Biochemist: The problem is how to grip a mostly helical surface where leucines and tyrosines lie among glutamates and lysines. A binder has to cover the greasy parts without burying a charge that lacks a partner. The target is a ParA family protein, possibly just one domain, and the binder is an antibody Fv.

Target: MIISVINKKGGVGKTSFSFSIAKDLDLFLQSNDSSIIEQIYPNKAKISASPQLLDNCVFDFGGFVDRGILDIIKESDFVIVPCTTIYNSILRTIETILEIKKVNLNIIVLITDWTSENDKIYTLEMLESNFTDLDFYFFKRSKILENSMKTGASFKELTEESGLTRMSYAVFYKEYQRLLNTLKGN

Starting design: VH: QVQLVQSGAEVKKPGSSVKVSCKASGGTYFAFFIGWVRQAPGQGLEWVGSVFIFGGKANYARKFQGRVTITADKSSNIAYMELTSLRFEDTAVYYCARNEFNIDEEKATVHFEDLAVWGQGTTVTVSS VL: QSALTQPPSASGSPGQSVTISCTGTYNEDGDIDIVSWYQQHAGKVPKLMIFEDSNRPSGVPDRFSGSKSGNTASLTVSGLQAEDEADYYCSSLDISTLIVVFGGGTKLTVL

In silico complex, binder last:
């Protein structure tokens, strides 16, 4: 199983989702971006300017899409594109999808960090006016992303830590489980 | 091609309100905003605010906050600007204007042309 | 909100080049982000001449060029023609808030 997580825009939650998906599906993790993944996911995470195509791996791609990135995306079973509701994030998401669709059509969009229903709907409509047949998942603003990277626990591990965390993260985790089920073919 | 058609000229007394409409017709359907710009006689262009047709999210210039309401009716593609507590200084031509997208699929780039299409303007005169 | 400063007037003879500056002044919202330029002939609606700092819409002659460095943007009109006599406005768009600020305008006279 090969999963790529990519957006030209920073600050959209790529690394947080990449880490949790990798850990919760027991996959390796490679990134071309600077982050703490080698510290929080030891022995299974690697940072490299030139990630190596490897089965059972999540790839966290930042920055401009080059030929090496496209070669890995071409072989991915799924390409995940996190997008916030900020207008510039939506524009960069459109550009990212335009590049990816040249080599892979299995594109999942995560509309992340939304706080108002109107901003969520507006973002969805901008993306759907430009693309057909995208799969969407919706993640309301949550501290789980920050807490995951801070503690080195995945979204699953944080949510299952206690009764309080199960309640606090319930809405977020329900959508995340739906995403994991899609990635596993369930 | 997109066209913007505004409501007709208005003469108002100080302290009253005015509501100007802007109807978008033609063009490919995109999420977009309608901006409102005014120009007093012999003066420059001044931003009033904007609204997204989808979702109805409005943004206002600080000078007009509290006196202006900008709304949109998605079903009719009409945006409205309402300015209250009118003063003599509010005498101006009020324009609506719209952004355009340009998508280059080969380069995978999106170009944003703000205020690419302008309405004909609506003259609002505030006099006693 | 930012303020944008333009010279109130500029002039040139036919065939010359004229540059109009647009300089941001900091306040709470201080940065020039996306710069556009508008041309307005007397009694007409404004027309977009430059978008995204330096790009020309379809139908705008290539003798109109835009640039931006730091907090200063410039519109250059080369090969001046009589029809270029108009008012020119810069604008700054904050892409995250979609707030627009206009400069005060520059009256370009072709001598």
């Amino acid at each position: 199983m090969i999963i790529s997580v990519i957006n030209k825009k920073g600050g959209v939650g790529k690394t947080s989702f990449s880490f949790s998906i990798a850990k919760d599906l027991d996959l390796f993790l490679q990134s071309n971006d600077s982050s703490i993944i080698e510290q929080i996911y030891p022995n299974k995470a690697k940072i490299s300017a030139s990630p190596q195509l490897l089965d059972n791996c999540v790839f966290d791609f930042g920055g401009f899409v080059d030929r090496g990135i496209l070669d890995i995306i071409k072989e991915s079973d799924f390409v995940i594109v996190p997008c916030t509701t900020i207008y510039n994030s939506i524009l960069r998401t459109i550009e990212t999808i335009l590049e990816i669709k040249k080599v892979n059509l299995n594109i999942i969009v995560l509309i992340t960090d939304w706080t108002s229903e109107n901003d969520k709907i507006y973002t969805l409509e901008m993306l759907e006016s430009n693309f057909t047949d995208l799969d969407f998942y919706f993640f309301k603003r949550s501290k789980i992303l920050e807490n995951s990277m801070k503690t080195g626990a995945s979204f699953k591990e944080l949510t299952e830590e206690s009764g309080l965390t199960r309640m606090s993260y319930a809405v977020f985790y329900k959508e995340y489980q739906r995403l994991l089920n899609t990635l596993k073919g369930n | 091609q997109v066209q913007l058609v505004q409501s007709g000229a208005e003469v108002k007394k100080p302290g009253s309100s005015v509501k100007v409409s802007c109807k978008a017709s033609g063009g490919t359907y995109f999420a977009f905003f309608i901006g409102w710009v005014r120009q007093a006689p012999g003066q420059g262009l001044e931003w009033v605010g904007s609204v997204f047709i989808f979702g109805g999210k409005a943004n206002y210039a600080r000078k007009f906050q509290g006196r202006v309401t900008i709304t949109a009716d998605k079903s009719s593609n009409i945006a409205y600007m309402e300015l209250t507590s009118l003063r003599f200084e509010d005498t101006a031509v009020y324009y609506c204007a719209r952004n355009e997208f340009n998508i280059d699929e080969e380069k995978a780039t999106v170009h944003f042309e703000d205020l690419a299409v302008w309405g004909q303007g609506t003259t609002v005169t505030v006099s006693s | 909100q930012s303020a944008l400063t333009q010279p109130p007037s500029a002039s040139g003879s036919p065939g010359q080049s004229v540059t109009i500056s647009c300089t941001g002044t900091y306040n709470e919202d201080g940065d020039i982000d996306i710069v556009s330029w508008y041309q307005q002939h007397a009694g007409k609606v404004p027309k977009l001449m430059i978008f995204e700092d330096s790009n020309r819409p379809s139908g705008v002659p290539d003798r109109f060029s835009g640039s931006k460095s730091g907090n200063t943007a410039s519109l250059t009109v080369s090969g001046l023609q009589a029809e270029d006599e108009a008012d020119y406005y810069c604008s700054s768009l904050d892409i995250s808030t979609l707030i627009v600020v206009f400069g005060g305008g520059t009256k370009l006279t072709v001598l």

Structural biologist: All the structures and binding outcomes here are computed, and none is measured. H: and L: mark the binder's heavy and light chains, numbered sequentially along each, and residues without a prefix are the target's. Initially, CDR-H3 lies along L91, I94, E95 and L98, CDR-H1 and CDR-H2 meet the helix carrying Y122 and M126, and CDR-L3 sits by Y87 and N88. Each mutant is made from the best design so far, the reference.

Biochemist: What would you expect from H:E105D?

Structural biologist: Much weaker binding, probably. The CDR-H3 glutamate packs against L98 and forms a salt bridge with K101. Aspartate keeps the charge on a shorter arm, which might put it uncomfortably near the leucine. The mutant cannot be placed on the target with confidence, though, so that is a guess.

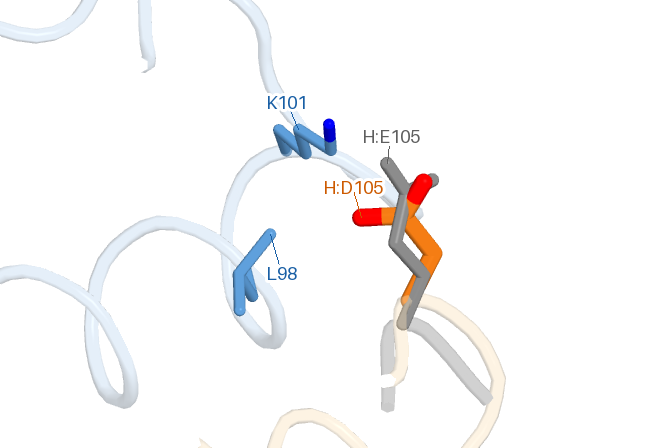
The H:E105D site with L98 and K101, showing the old side chain in gray, the new one in orange and target residues in blue. Only one of the repeated predictions is pictured each time, with dashes for its possible hydrogen bonds; the description keeps to bonds found in a majority of the models.

Biochemist: Rank H:A31L against the reference. Which binds more strongly?

Structural biologist: The mutant is predicted to, and it becomes the reference. This CDR-H1 alanine rests against M126. Leucine keeps that contact, and its backbone makes a hydrogen bond to Y87. The longer nonpolar side chain probably fills the space beside the methionine better.

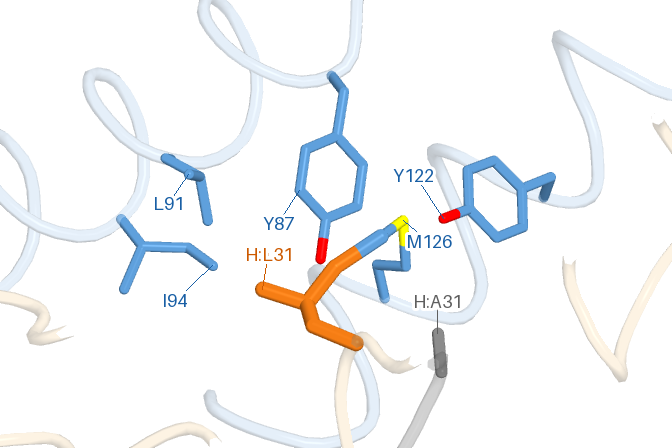
H:A31L near Y87, I94 and M126, with the old binder laid onto the new pose.

Biochemist: What does H:V110A do to binding?

Structural biologist: It weakens predicted binding. The CDR-H3 valine packs against I94 and E95, with a backbone hydrogen bond to E95. Alanine retains the E95 contacts but loses I94. H:F101 and H:I103 pick up I94, apparently without compensating, while L:I95 comes away from N88 and L91.

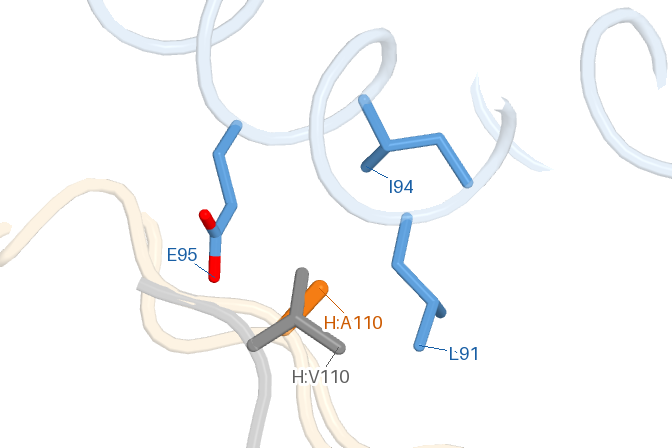
H:V110A beside L91, I94 and E95.

Biochemist: Is H:A108R affinity-enhancing, affinity-reducing or neutral?

Structural biologist: Strongly affinity-reducing, by prediction. The alanine, also in CDR-H3, nestles against L98 and E99. Arginine could in principle pair with the glutamate, but no reliable complex emerges. I suspect there is too little room for it.

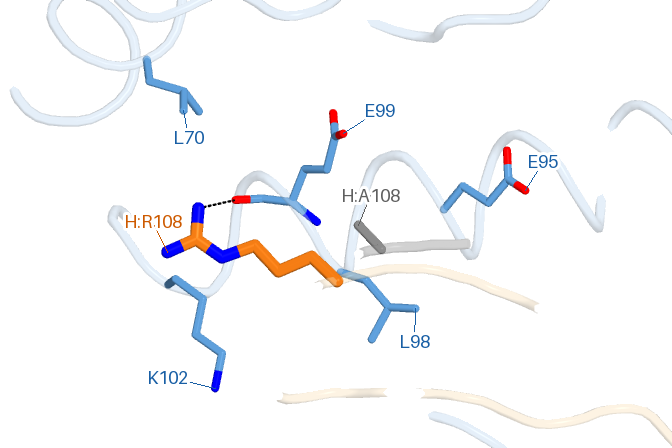
The H:A108R site with E95, L98, E99 and K102.

Biochemist: What should we expect from L:S96D?

Structural biologist: Stronger binding, probably, so it joins H:A31L in the reference. The CDR-L3 serine only grazes I86 and N88, whereas aspartate hydrogen-bonds to N88. A carboxylate is a good acceptor for an asparagine amide, which plausibly explains the gain.

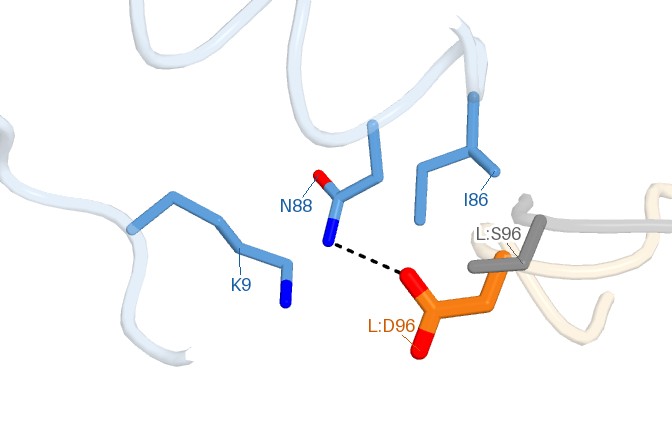
L:S96D near K9, I86 and N88.

Biochemist: How does H:E105V rank against that reference?

Structural biologist: They look equivalent in the predictions, and the reference stays. Here the glutamate packs against L98 without its earlier salt bridge. Valine just brushes L98 and K102, and H:I103 loses its hold on L98. So the charge seems dispensable in this background, and aspartate's problem may have been a badly placed charge more than a lost bridge.

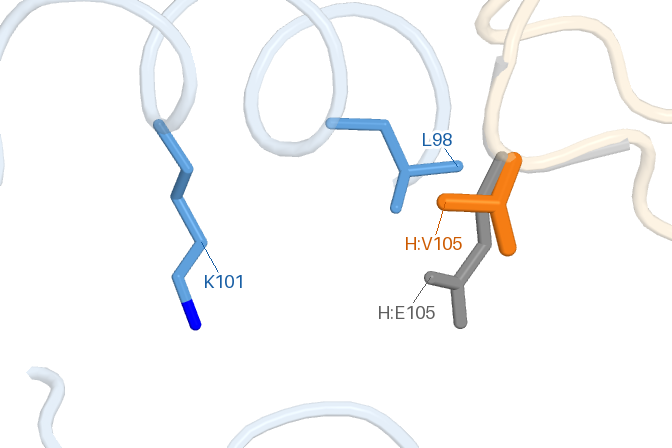
H:E105V beside L98 and K101.

Biochemist: What does H:V110A do now that L:D96 is present?

Structural biologist: It again weakens modelled binding. Alanine keeps E95 and loses I94, and the hydrogen bond from H:N99 to Y87 goes too. H:K57 gains contacts with D119 and Y122, and H:F101 with L91. Losing I94 is common to both backgrounds, so valine's reach to it probably matters.

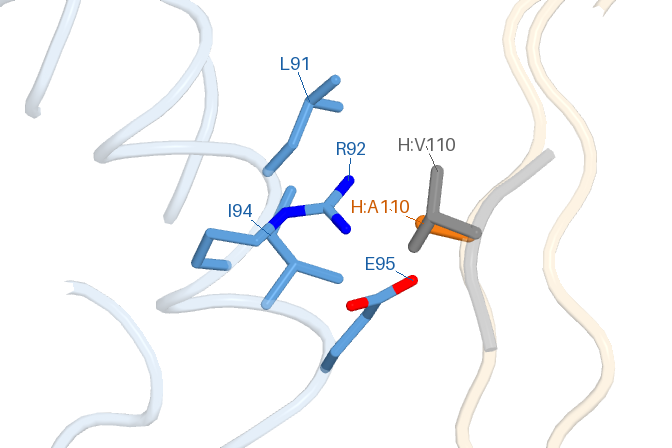
H:V110A with L91, R92, I94 and E95.

Biochemist: How would you classify H:L31M?

Structural biologist: Neutral, as computed, so leucine stays. In the current reference, leucine simply packs against M126. Methionine does too, while reaching I94 and making the backbone hydrogen bond to Y87. Those additions bring no clear benefit, suggesting that either long nonpolar side chain does the job.

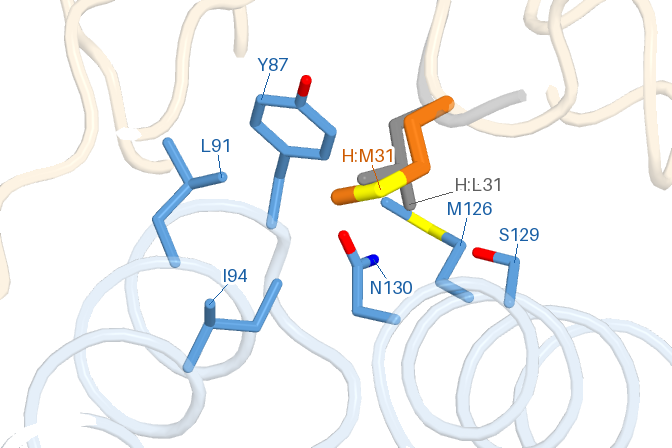
H:L31M among Y87, I94 and M126.

Biochemist: What would you expect if we made H:F52V?

Structural biologist: Roughly unchanged binding is expected, and we keep the reference. The CDR-H2 phenylalanine lies against Y87 and Y122, and valine retains only Y122. Y87 has other partners, including H:F112 and L:L98, which may make the ring dispensable.

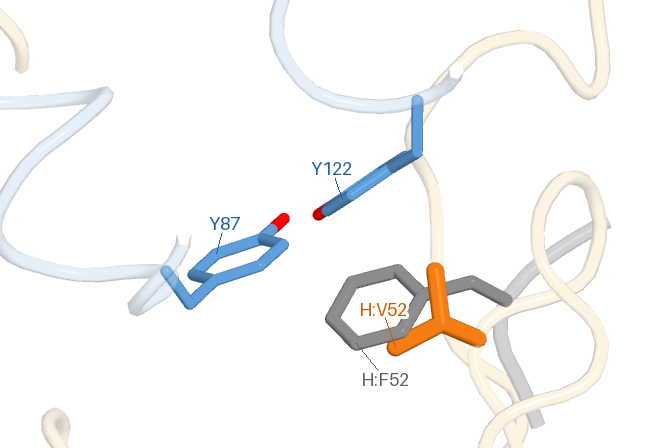
H:F52V beside Y87 and Y122.

Biochemist: Which ranks higher, H:L31V or the reference?

Structural biologist: The reference is predicted to bind more strongly. Valine still meets M126, and L:D96 gains contact with I86, but H:F54 leaves Y122 and H:N99 loses its bond to Y87. A shorter side chain may seat the neighbouring loops differently.

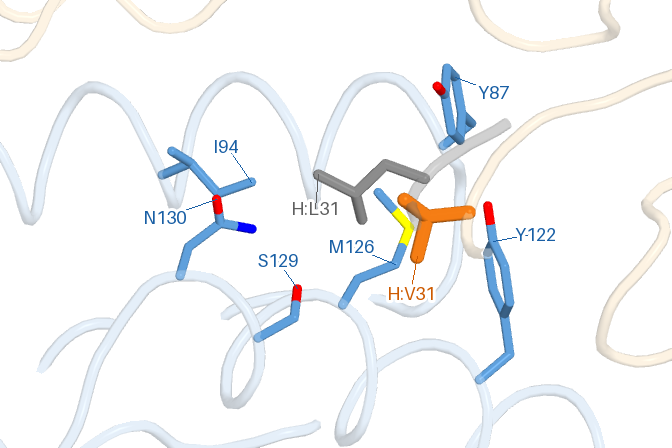
H:L31V near Y87, Y122 and M126.

Biochemist: And what does H:L31A do?

Structural biologist: It weakens computed binding. Alanine hardly reaches M126, and the same H:F54 and H:N99 contacts disappear. A salt bridge from H:K57 to D119 and new packing by H:F101 and L:D96 do not make up for it. Length seems to count here, since leucine and methionine both outdo valine and alanine.

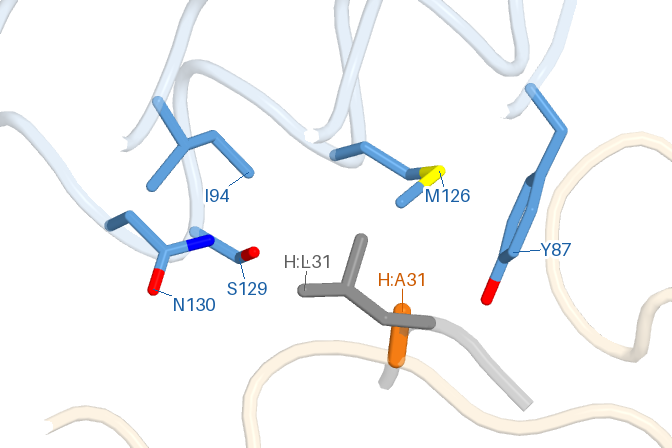
H:L31A near Y87, I94 and M126.

Biochemist: Which class does H:G55K fall into?

Structural biologist: Affinity-reducing, according to the prediction. The CDR-H2 glycine only skims N118. Lysine adds a backbone hydrogen bond to N118, packing against D119 and Y122, and a salt bridge with D119. Those contacts don't explain the loss. Perhaps the loop needs glycine's conformational freedom.

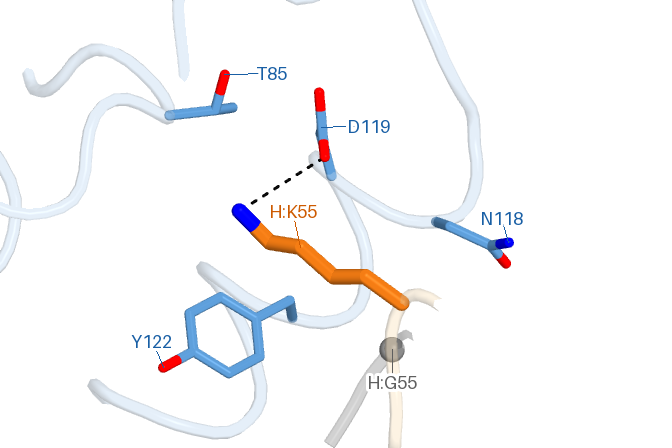
H:G55K beside N118, D119 and Y122.

Biochemist: What do you expect of L:I95V?

Structural biologist: Weaker binding, likely. Both residues pack against N88 from CDR-L3, so the contacts offer no clear reason. Valine has one carbon less and may fit less snugly.

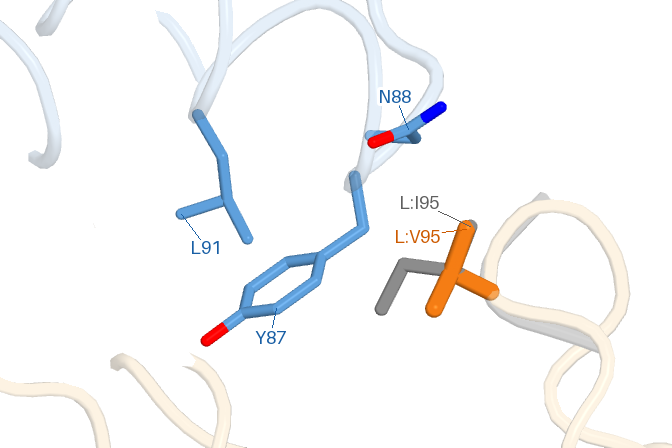
L:I95V with Y87, N88 and L91.

Biochemist: Rank L:L98W against the reference.

Structural biologist: The reference binds far more strongly in the predictions. This CDR-L3 leucine lies against Y87, and so does the tryptophan. The unchanged partner tells us little, but a large, rigid indole may crowd the loops gathered around that tyrosine.

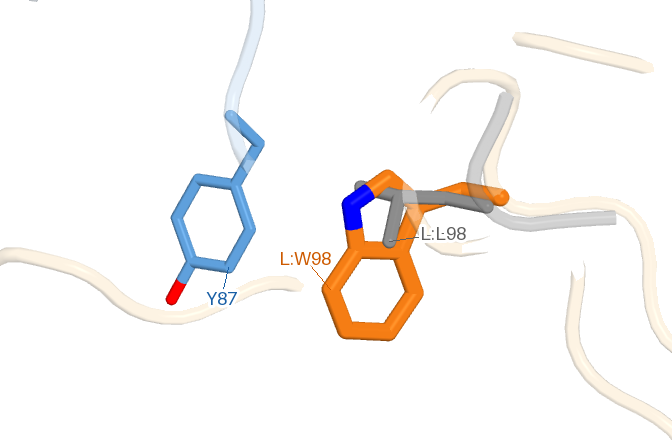
L:L98W beside Y87.

Biochemist: What does H:I103H do to binding?

Structural biologist: It greatly weakens predicted binding. The CDR-H3 isoleucine packs against L98 and N130. Histidine keeps both and adds a hydrogen bond to N130. Elsewhere, H:F101 gains L91 and H:N99 loses its bond to Y87. My inference is that a flat, polar ring suits the space beside L98 poorly, at a cost the new bond cannot repay.

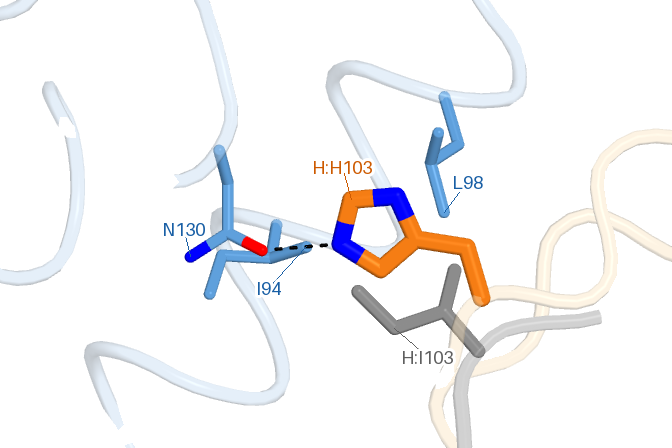
H:I103H among I94, L98 and N130.

Biochemist: How would you classify L:I95Y?

Structural biologist: Predicted to be affinity-reducing. Tyrosine packs against N88 as isoleucine does, but the bond between H:N99 and Y87 is lost. Since both a smaller and a larger residue do worse, isoleucine's size and shape probably suit this spot.

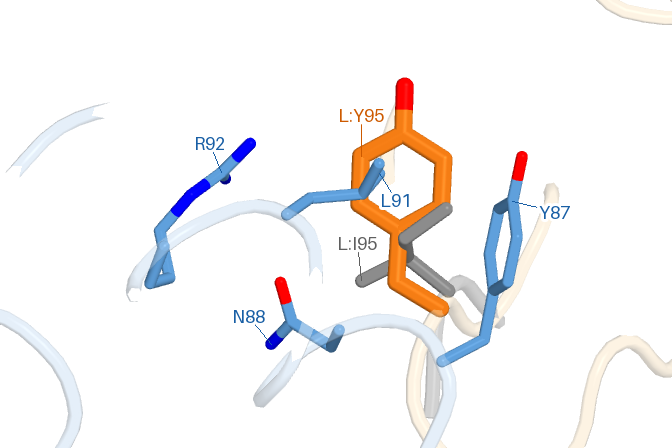
L:I95Y near Y87, N88, L91 and R92.

Biochemist: What would you expect from H:T109N?

Structural biologist: Weaker binding, likely. Threonine and asparagine both make only glancing contact with E95, so the interface doesn't account for it. Threonine's branched side chain might help hold CDR-H3 in shape.

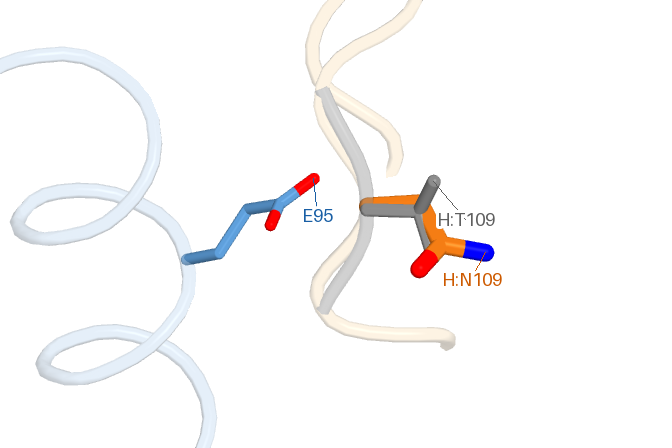
H:T109N beside E95.

Biochemist: Which design comes out best overall?

Structural biologist: The one carrying H:A31L and L:S96D. It is predicted to bind far better than the starting design, with moderate confidence in the modelled interface.

Final design: VH: QVQLVQSGAEVKKPGSSVKVSCKASGGTYFLFFIGWVRQAPGQGLEWVGSVFIFGGKANYARKFQGRVTITADKSSNIAYMELTSLRFEDTAVYYCARNEFNIDEEKATVHFEDLAVWGQGTTVTVSS VL: QSALTQPPSASGSPGQSVTISCTGTYNEDGDIDIVSWYQQHAGKVPKLMIFEDSNRPSGVPDRFSGSKSGNTASLTVSGLQAEDEADYYCSSLDIDTLIVVFGGGTKLTVL

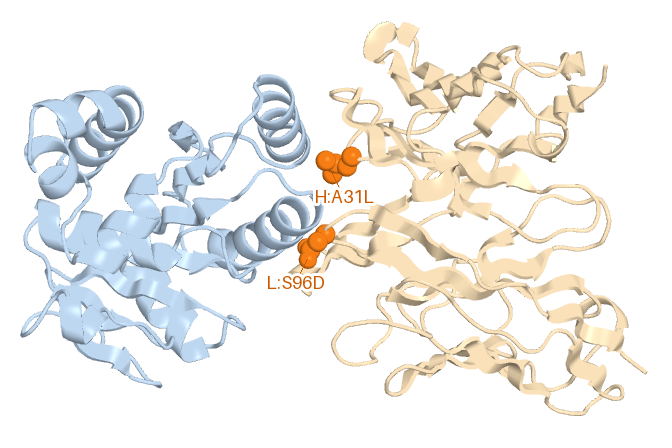
The whole final complex, with the target pale blue, the binder pale orange and the side chains that differ from the start as orange spheres.

Biochemist: So what does this target want from a binder?

Structural biologist: The predictions favor well-fitted aliphatic side chains along its helices: leucine or methionine at H:31 against M126, isoleucine at H:103 against L98 and N130, a small alanine at H:108 by L98 and E99, and valine at H:110 reaching I94. Around Y87 and N88, they favor isoleucine at L:95, leucine at L:98 and an aspartate at L:96 to accept a hydrogen bond. H:N99 and H:F112 also contact Y87, though neither is varied here. H:52 and H:105 each tolerate valine, while H:G55 and H:T109 seem best kept despite their slight contact.

They argue against shortening H:31, H:110 or L:95, against bulky residues at H:108, L:95 or L:98, and against histidine at H:103 or aspartate at H:105. An added hydrogen bond or salt bridge is not enough for a predicted gain, and seems to help only when the residue also fits its place.